Single substitutions in a nanobody designed against a bacterial S23 ribosomal protein

Target, bacterial S23 ribosomal protein: MAGKDYRDLIVWQKAMQLTIDVYNLIRQLPLEEKYALSDQMRRSAISIPSNIAEGNARESKRDTNHFLHIAQGSRAELETQLELCLRIGYLSETQLKETLSLSDEVGRMLAGLIKSLKSNL

Starting binder, a 112-residue nanobody (VHH): EVQLVESGGGLVQAGGSLRLSCVASGIPLSDLAIAWYRQPPGNERDWVATIIPNTIFYADSVKGRFTVSRDNAKNTLYLQMNSLEPEDTATYYCWDEIHQIWGQGTLVTVSS

This is the structural model for those sequences.
Amino acid sequence: MAGKDYRDLIVWQKAMQLTIDVYNLIRQLPLEEKYALSDQMRRSAISIPSNIAEGNARESKRDTNHFLHIAQGSRAELETQLELCLRIGYLSETQLKETLSLSDEVGRMLAGLIKSLKSNL
Amino acid sequence: EVQLVESGGGLVQAGGSLRLSCVASGIPLSDLAIAWYRQPPGNERDWVATIIPNTIFYADSVKGRFTVSRDNAKNTLYLQMNSLEPEDTATYYCWDEIHQIWGQGTLVTVSS
């Protein structure tokens, strides 16, 4: 019987890349944000693939779906923080474009998986 | 239980086209999150495309050349592969992301 492996989930792979991209962006933020906005952005980004993996480890589809909702919430939090970076002037639209596009892609994948899980309950 | 069966693989010359099928049973295709993966000889599996309700995603390496479609009446997912290159040589698998069930795979060989 094949076991579950979250590493096979494309949404997890993309969430990992999103996290890496966020870490790269954070290096451009001013040092005074190290324990403020930068720290919050790291936590939000890490939470996305972490909750995807947690949900994948659960036995019930309801629990899996719960953790995917948490991942989606963390993605929305991250997206708000990325927009703050734009509006404060820390990062430009050009610098953010690829990361925001990837965040949107992850969000659409999460929404679809959540919907599919509800259909299979 | 959900089962996935791929077919349509074969030998094709570079620049050619091939259509793969993935027949799902045990649940309506419209309710599934199904991905196409491929495993080149001696390499790890690579993501190709994912179809979920109302949305299809493609890997950058296949965008514009590969198209996913579905026939809900036949509970079948299709992968249309155009402009094939030798680098597309692989065993192609469909995979149910919800239940994490792999099909048996279908071999595509693209010759020069």

Residues are numbered sequentially along each chain, not by an antibody scheme. All structures and binding effects described here were computed, and none was measured.

The site combined the target's N-terminal region with its C-terminal helix. In the N-terminal region, binder framework residues Tyr37, Trp47 and Trp102 met target Asp8, Ile10 and Lys14, while CDR3 reached Lys4, Asp5, Asp8 and Leu9. Along the helix, CDR2 covered target residues between Glu105 and Lys115, CDR3 lay against Ser116 and Leu117, and CDR1 reached Asn120. CDR3 also formed hydrogen bonds with target Asn56 and Lys61. Each variant carried one binder substitution and was compared with the best design so far, initially the starting nanobody.

1. Phe57Met, in CDR2, had a negative predicted effect. The phenylalanine ring had rested against target Glu105, Arg108 and Met109, and with methionine the complex could not be placed reliably. A flexible, unbranched side chain probably covered this stretch of helix less well than a flat ring.

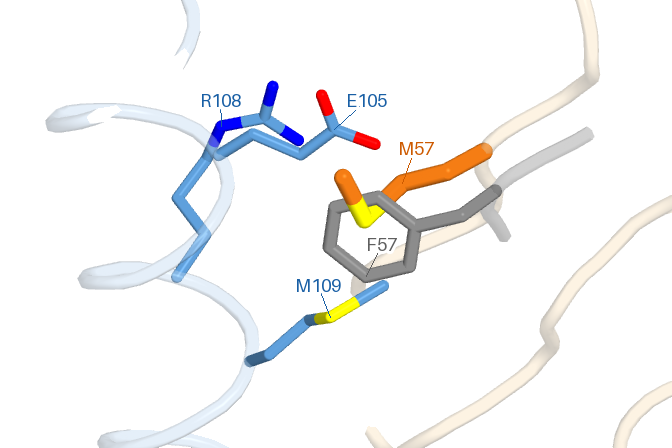
Phe57Met beside target Glu105, Arg108 and Met109, with the old side chain in gray, the new one in orange and target residues in blue. Only one of the repeated predictions is pictured each time, with dashes for its possible hydrogen bonds; a bond that most other predictions lack is treated as absent in the text.

2. With Phe57Leu, predicted affinity decreased. The model gave no dependable position for leucine against target Glu105, Arg108 and Met109. Leucine retained hydrophobic character but lacked an aromatic face, which can lie against both arginine and methionine side chains and may have mattered here.

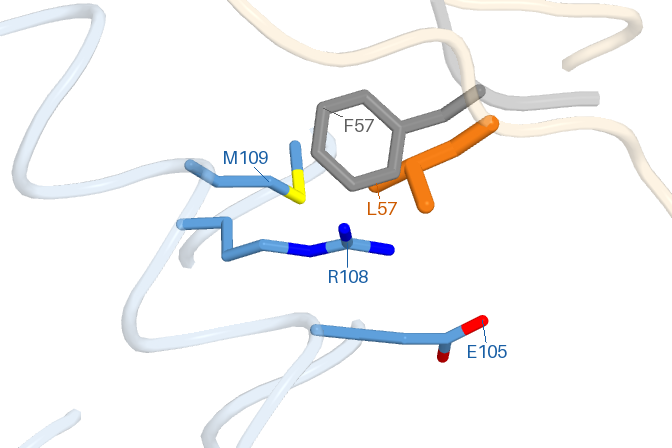
Phe57Leu with target Glu105, Arg108 and Met109.

3. Glu97Pro, in CDR3, was inferior by the score. The glutamate had only grazed target Leu9, Ile10 and Leu113, yet its replacement left the binding mode uncertain. Proline restricts the backbone and removes an amide hydrogen, so it may have disturbed a loop that carried several other contacts.

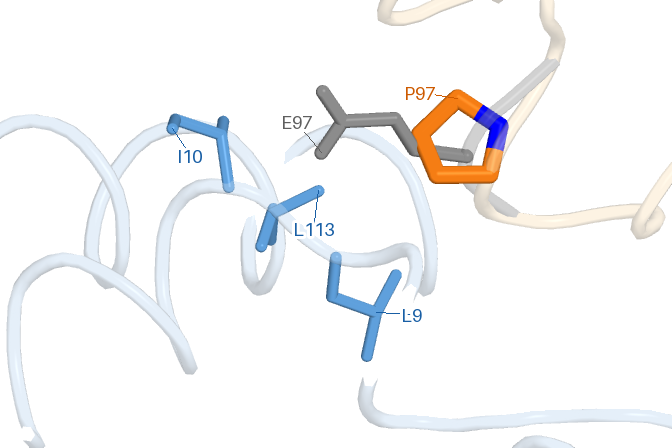
Glu97Pro laid onto the earlier design's pose, with target Leu9, Ile10 and Leu113.

4. The modelled interface deteriorated with Thr55Arg, in CDR2. Threonine had made marginal contact with target Arg108, and the variant had no well-defined placement. A long, positive side chain next to that arginine could have introduced repulsion or crowding.

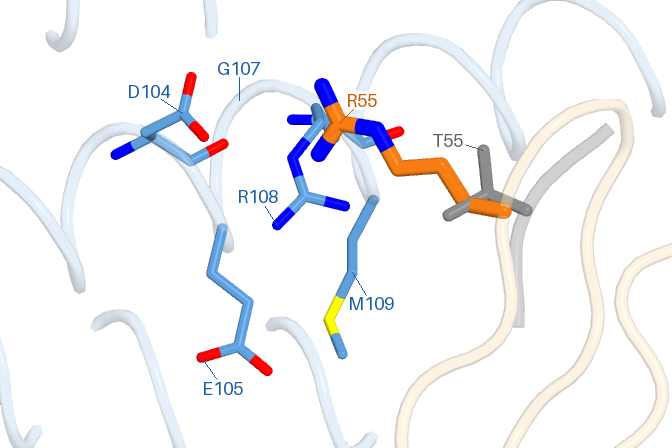
Thr55Arg laid onto the earlier design's pose, with target Asp104, Glu105, Gly107, Arg108 and Met109.

5. Leu32Phe, in CDR1, decreased predicted affinity. Leucine had only brushed target Ser116, and no reliable complex emerged with phenylalanine. So small a contact did not explain the loss, although the larger ring may have altered the shape of the loop.

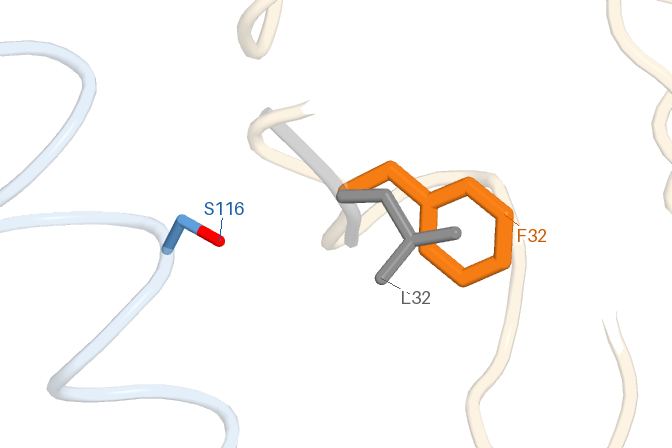
Leu32Phe with target Ser116.

6. For Ile52Trp, in CDR2, the predicted effect was negative. Isoleucine had sat against target Met109 and Gly112, whereas the tryptophan variant could not be positioned with confidence. Glycine lets a partner approach a helix closely, and the bulky indole probably did not fit the space that isoleucine had filled.

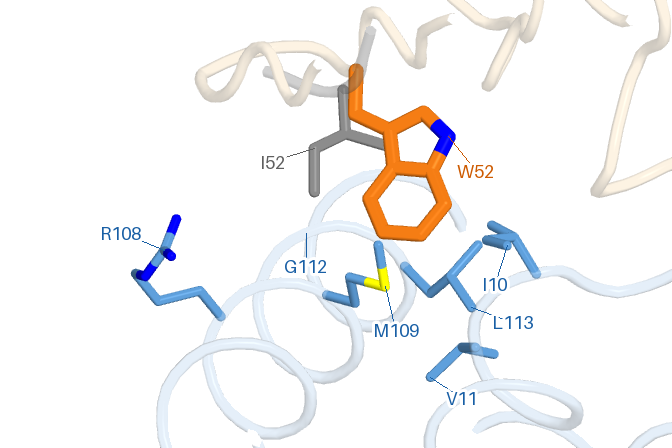
Ile52Trp with target Ile10, Arg108, Met109, Gly112 and Leu113.

7. Gln100Arg, in CDR3, left predicted affinity essentially unchanged. Glutamine had contacted target Lys4 and hydrogen-bonded to the Asp5 backbone and to Asn56. Arginine engaged Asn56 alone, lying against it and hydrogen-bonding to its side chain and backbone, while binder Trp95 lost contact with target Asp8. The gains and losses apparently cancelled, and the substitution was not kept.

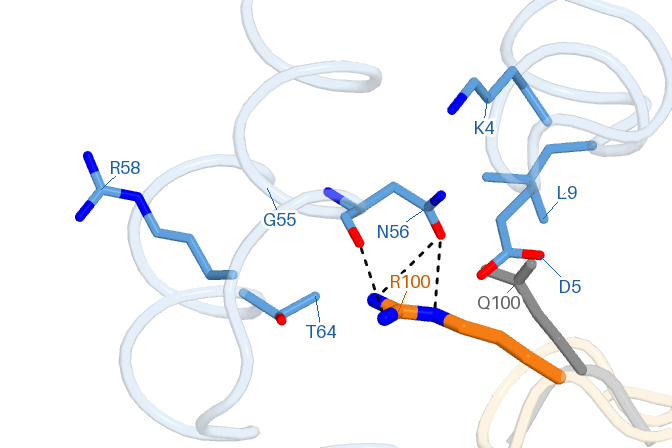
Gln100Arg with target Lys4, Asp5, Leu9 and Asn56.

8. Glu97Trp was inferior by the score. The light contacts of glutamate with target Leu9, Ile10 and Leu113 gave way to an uncertain binding mode. Those hydrophobic neighbours might have suited a nonpolar residue, but tryptophan, like proline, may have been incompatible with the local geometry. Loss of the carboxylate could also have explained both results.

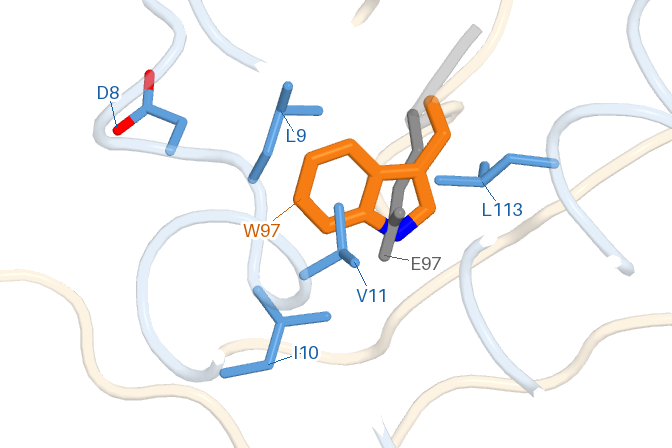
Glu97Trp laid onto the earlier design's pose, with target Asp8, Leu9, Ile10 and Leu113.

9. Predicted affinity decreased with Asp31Leu, in CDR1. Aspartate had formed a backbone hydrogen bond with target Asn120, and the variant was not docked reliably. Leucine could in principle have made the same bond, so the contact did not account for the result. A polar side chain may simply have suited this edge of the site better.

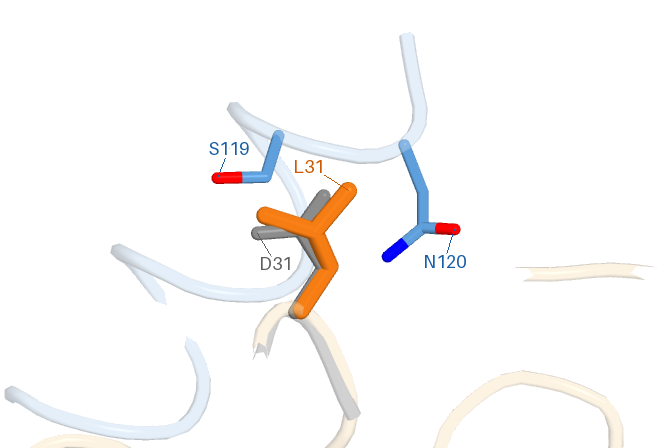
Asp31Leu laid onto the earlier design's pose, with target Ser119 and Asn120.

10. Gln100Phe improved the modelled interface and became the best design so far. The glutamine's hydrogen bonds to the target Asp5 backbone and Asn56 disappeared, and the ring instead lay against Lys4, Leu9 and Asn56. Elsewhere, binder Ile52 lost contact with target Met109. A rigid, flat side chain that also reached the nonpolar Leu9 appeared to outweigh these losses.

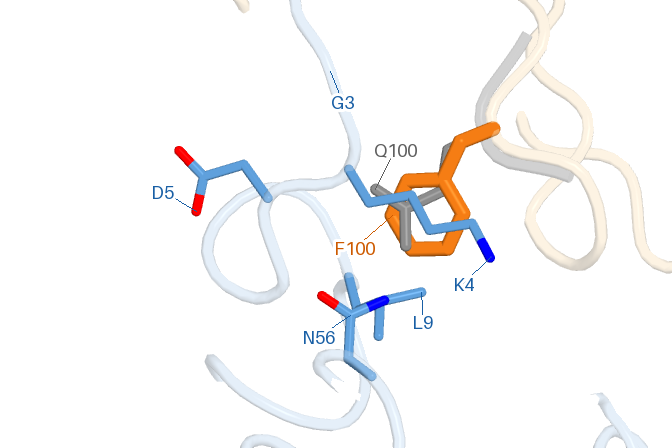
Gln100Phe with target Lys4, Asp5, Leu9 and Asn56.

11. His99Asn, made in CDR3 of the Phe100 design, had a neutral predicted effect. Asparagine preserved the histidine's hydrogen bond to target Lys61, and binder Phe100 gained contact with target Asp5. Both side chains can accept a hydrogen bond from lysine, which probably made them interchangeable. His99 was retained.

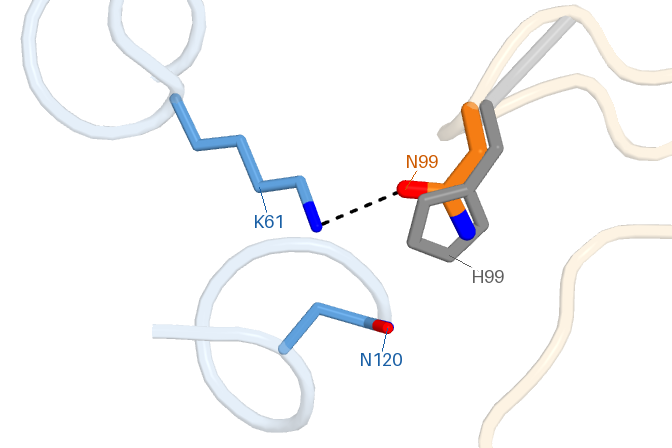
His99Asn with target Lys61 and Asn120.

12. With Ile98Arg, in CDR3, predicted affinity decreased sharply. Isoleucine had nestled against target Ser116 and Leu117, and the arginine variant had no trustworthy placement. The substitution probably sacrificed a nonpolar contact while bringing positive charge into a region containing target Lys61, Lys115 and Lys118.

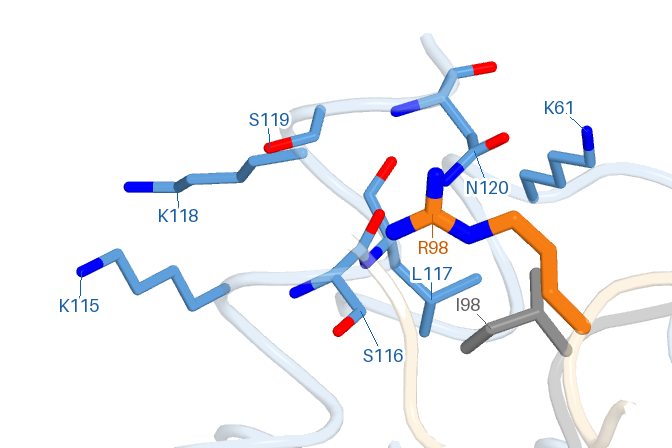
Ile98Arg laid onto the earlier design's pose, with target Lys61, Lys115, Ser116, Leu117 and Lys118.

13. Phe100His was about equal by the score. Histidine kept the contact with target Lys4, gave up Leu9 and formed a hydrogen bond with Asn56, while binder Ile52 regained target Met109. This suggested that a smaller polar ring could substitute for phenylalanine and that the Leu9 contact was not essential. Phe100 stayed in place.

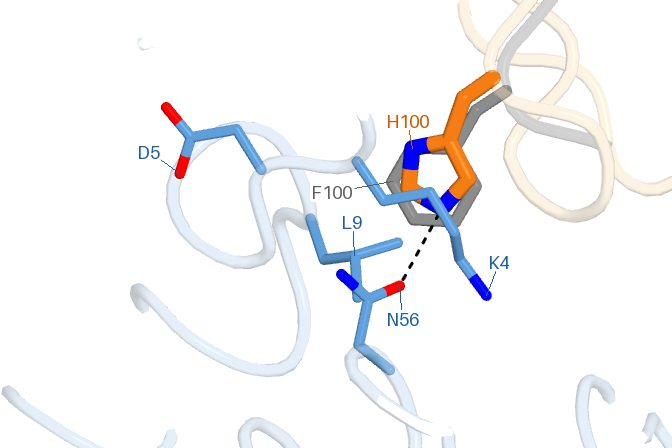
Phe100His with target Lys4, Asp5, Leu9 and Asn56.

14. The predicted effect of Phe100Glu was strongly negative. The ring's contacts with target Lys4, Leu9 and Asn56 were replaced by a complex that could not be modelled with confidence. Because the similarly sized glutamine had been tolerated, as had arginine and histidine, negative charge was the likely cause, perhaps through repulsion from target Asp5.

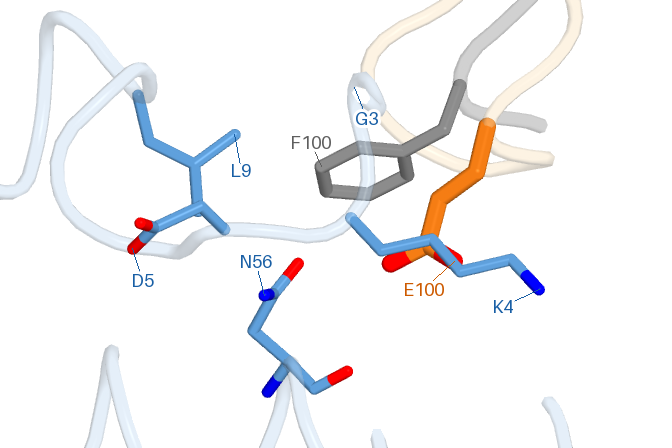
Phe100Glu with target Lys4, Asp5, Leu9 and Asn56.

15. Phe57Ile made the modelled interface deteriorate markedly. Where phenylalanine had spanned target Glu105, Arg108 and Met109, isoleucine produced no dependable arrangement. Taken with the methionine and leucine variants, this suggested that hydrophobicity was insufficient and that the size or flatness of the ring mattered.

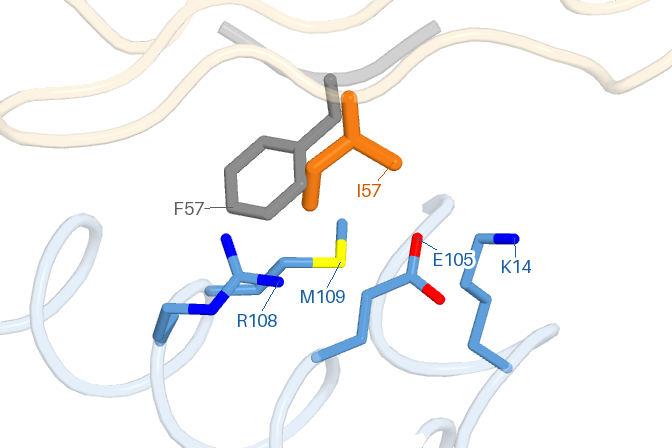
Phe57Ile with target Lys14, Glu105, Arg108 and Met109.

16. Trp95Ile, at the base of CDR3, was far inferior by the score. Tryptophan had lain against target Asp8 and Leu9, and without it the binding mode became uncertain. The much smaller isoleucine probably could not fill the same space, and the indole may also have supported the loop.

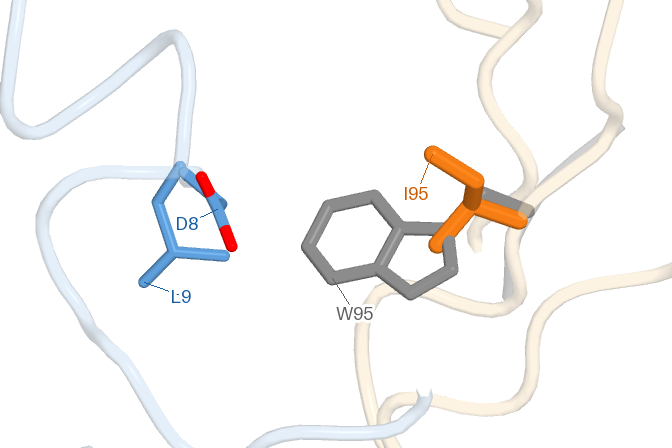
Trp95Ile with target Asp8 and Leu9.

17. Predicted affinity increased with Asn54Asp, in CDR2, and the substitution joined Phe100 in the best design so far. Asparagine had only skimmed target Lys115, whereas aspartate formed a salt bridge with it. Binder Phe100 also gained contact with target Asp5. The two side chains have nearly the same shape, so the added charge was the likeliest source of the gain.

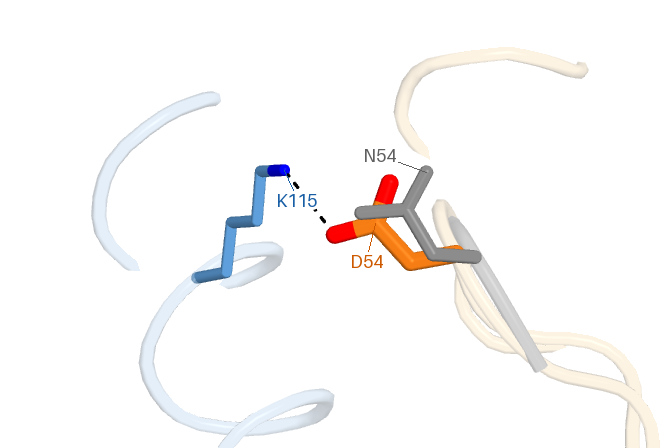
Asn54Asp with target Lys115.

18. Pro53Asp, made in CDR2 of the design carrying Asp54 and Phe100, had a positive predicted effect and was kept. Proline had rested against target Lys115. Aspartate maintained that contact and added a salt bridge, while binder Ile52 recovered its contact with target Met109. Charge complementarity probably contributed, although removing the proline may also have let the loop settle differently.

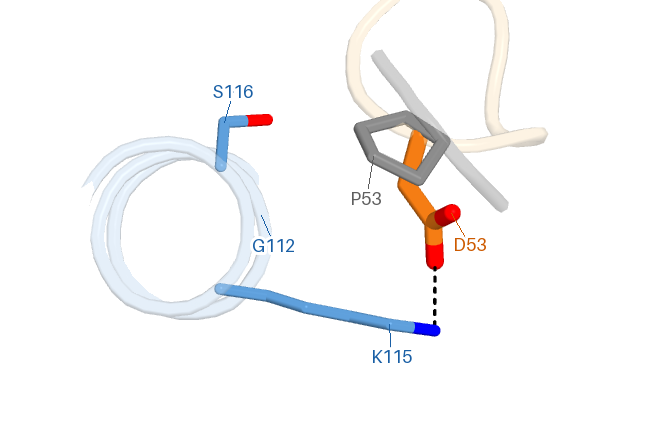
Pro53Asp with target Gly112, Lys115 and Ser116.

The best design overall carried Pro53Asp + Asn54Asp + Gln100Phe: EVQLVESGGGLVQAGGSLRLSCVASGIPLSDLAIAWYRQPPGNERDWVATIIDDTIFYADSVKGRFTVSRDNAKNTLYLQMNSLEPEDTATYYCWDEIHFIWGQGTLVTVSS

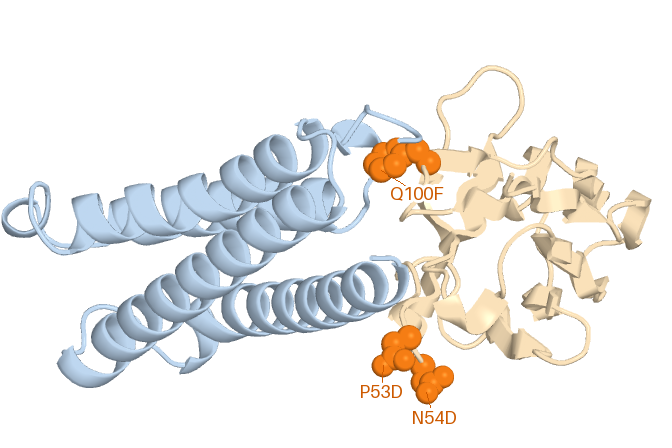
The whole final complex, with the target in pale blue, the binder in pale orange and the side chains that differ from the start as orange spheres.

This design was far superior to the starting nanobody by the score, although its predicted interface was only moderately certain. In the final model, binder Phe100 lay against target Asp5, Leu9 and Asn56, Glu97 against Leu9, and Ile52 against Met109, Gly112 and Leu113. The salt bridge to target Lys115 came from Asp53. Asp54 was not among the main contacts, so the two aspartates could not be assumed to bridge the lysine simultaneously.

Along the target's C-terminal helix, the predictions favored aspartate at binder positions 53 and 54 near Lys115, an aromatic ring at 57 over Glu105, Arg108 and Met109, and compact nonpolar side chains at 52, facing Gly112, and 98, facing Leu117. Toward the N-terminal region, they favored tryptophan at binder position 95 against target Asp8 and Leu9, and a ring at 100, either phenylalanine or histidine. Position 99 accepted histidine or asparagine as a hydrogen-bond partner for target Lys61. Binder Tyr37, Trp47 and Trp102 remained in the interface but were not varied. The predictions disfavored arginine at binder positions 55 and 98, glutamate at 100, aliphatic replacements at 57 and 95, larger aromatic residues at 32 and 52, leucine at 31, and proline or tryptophan at 97.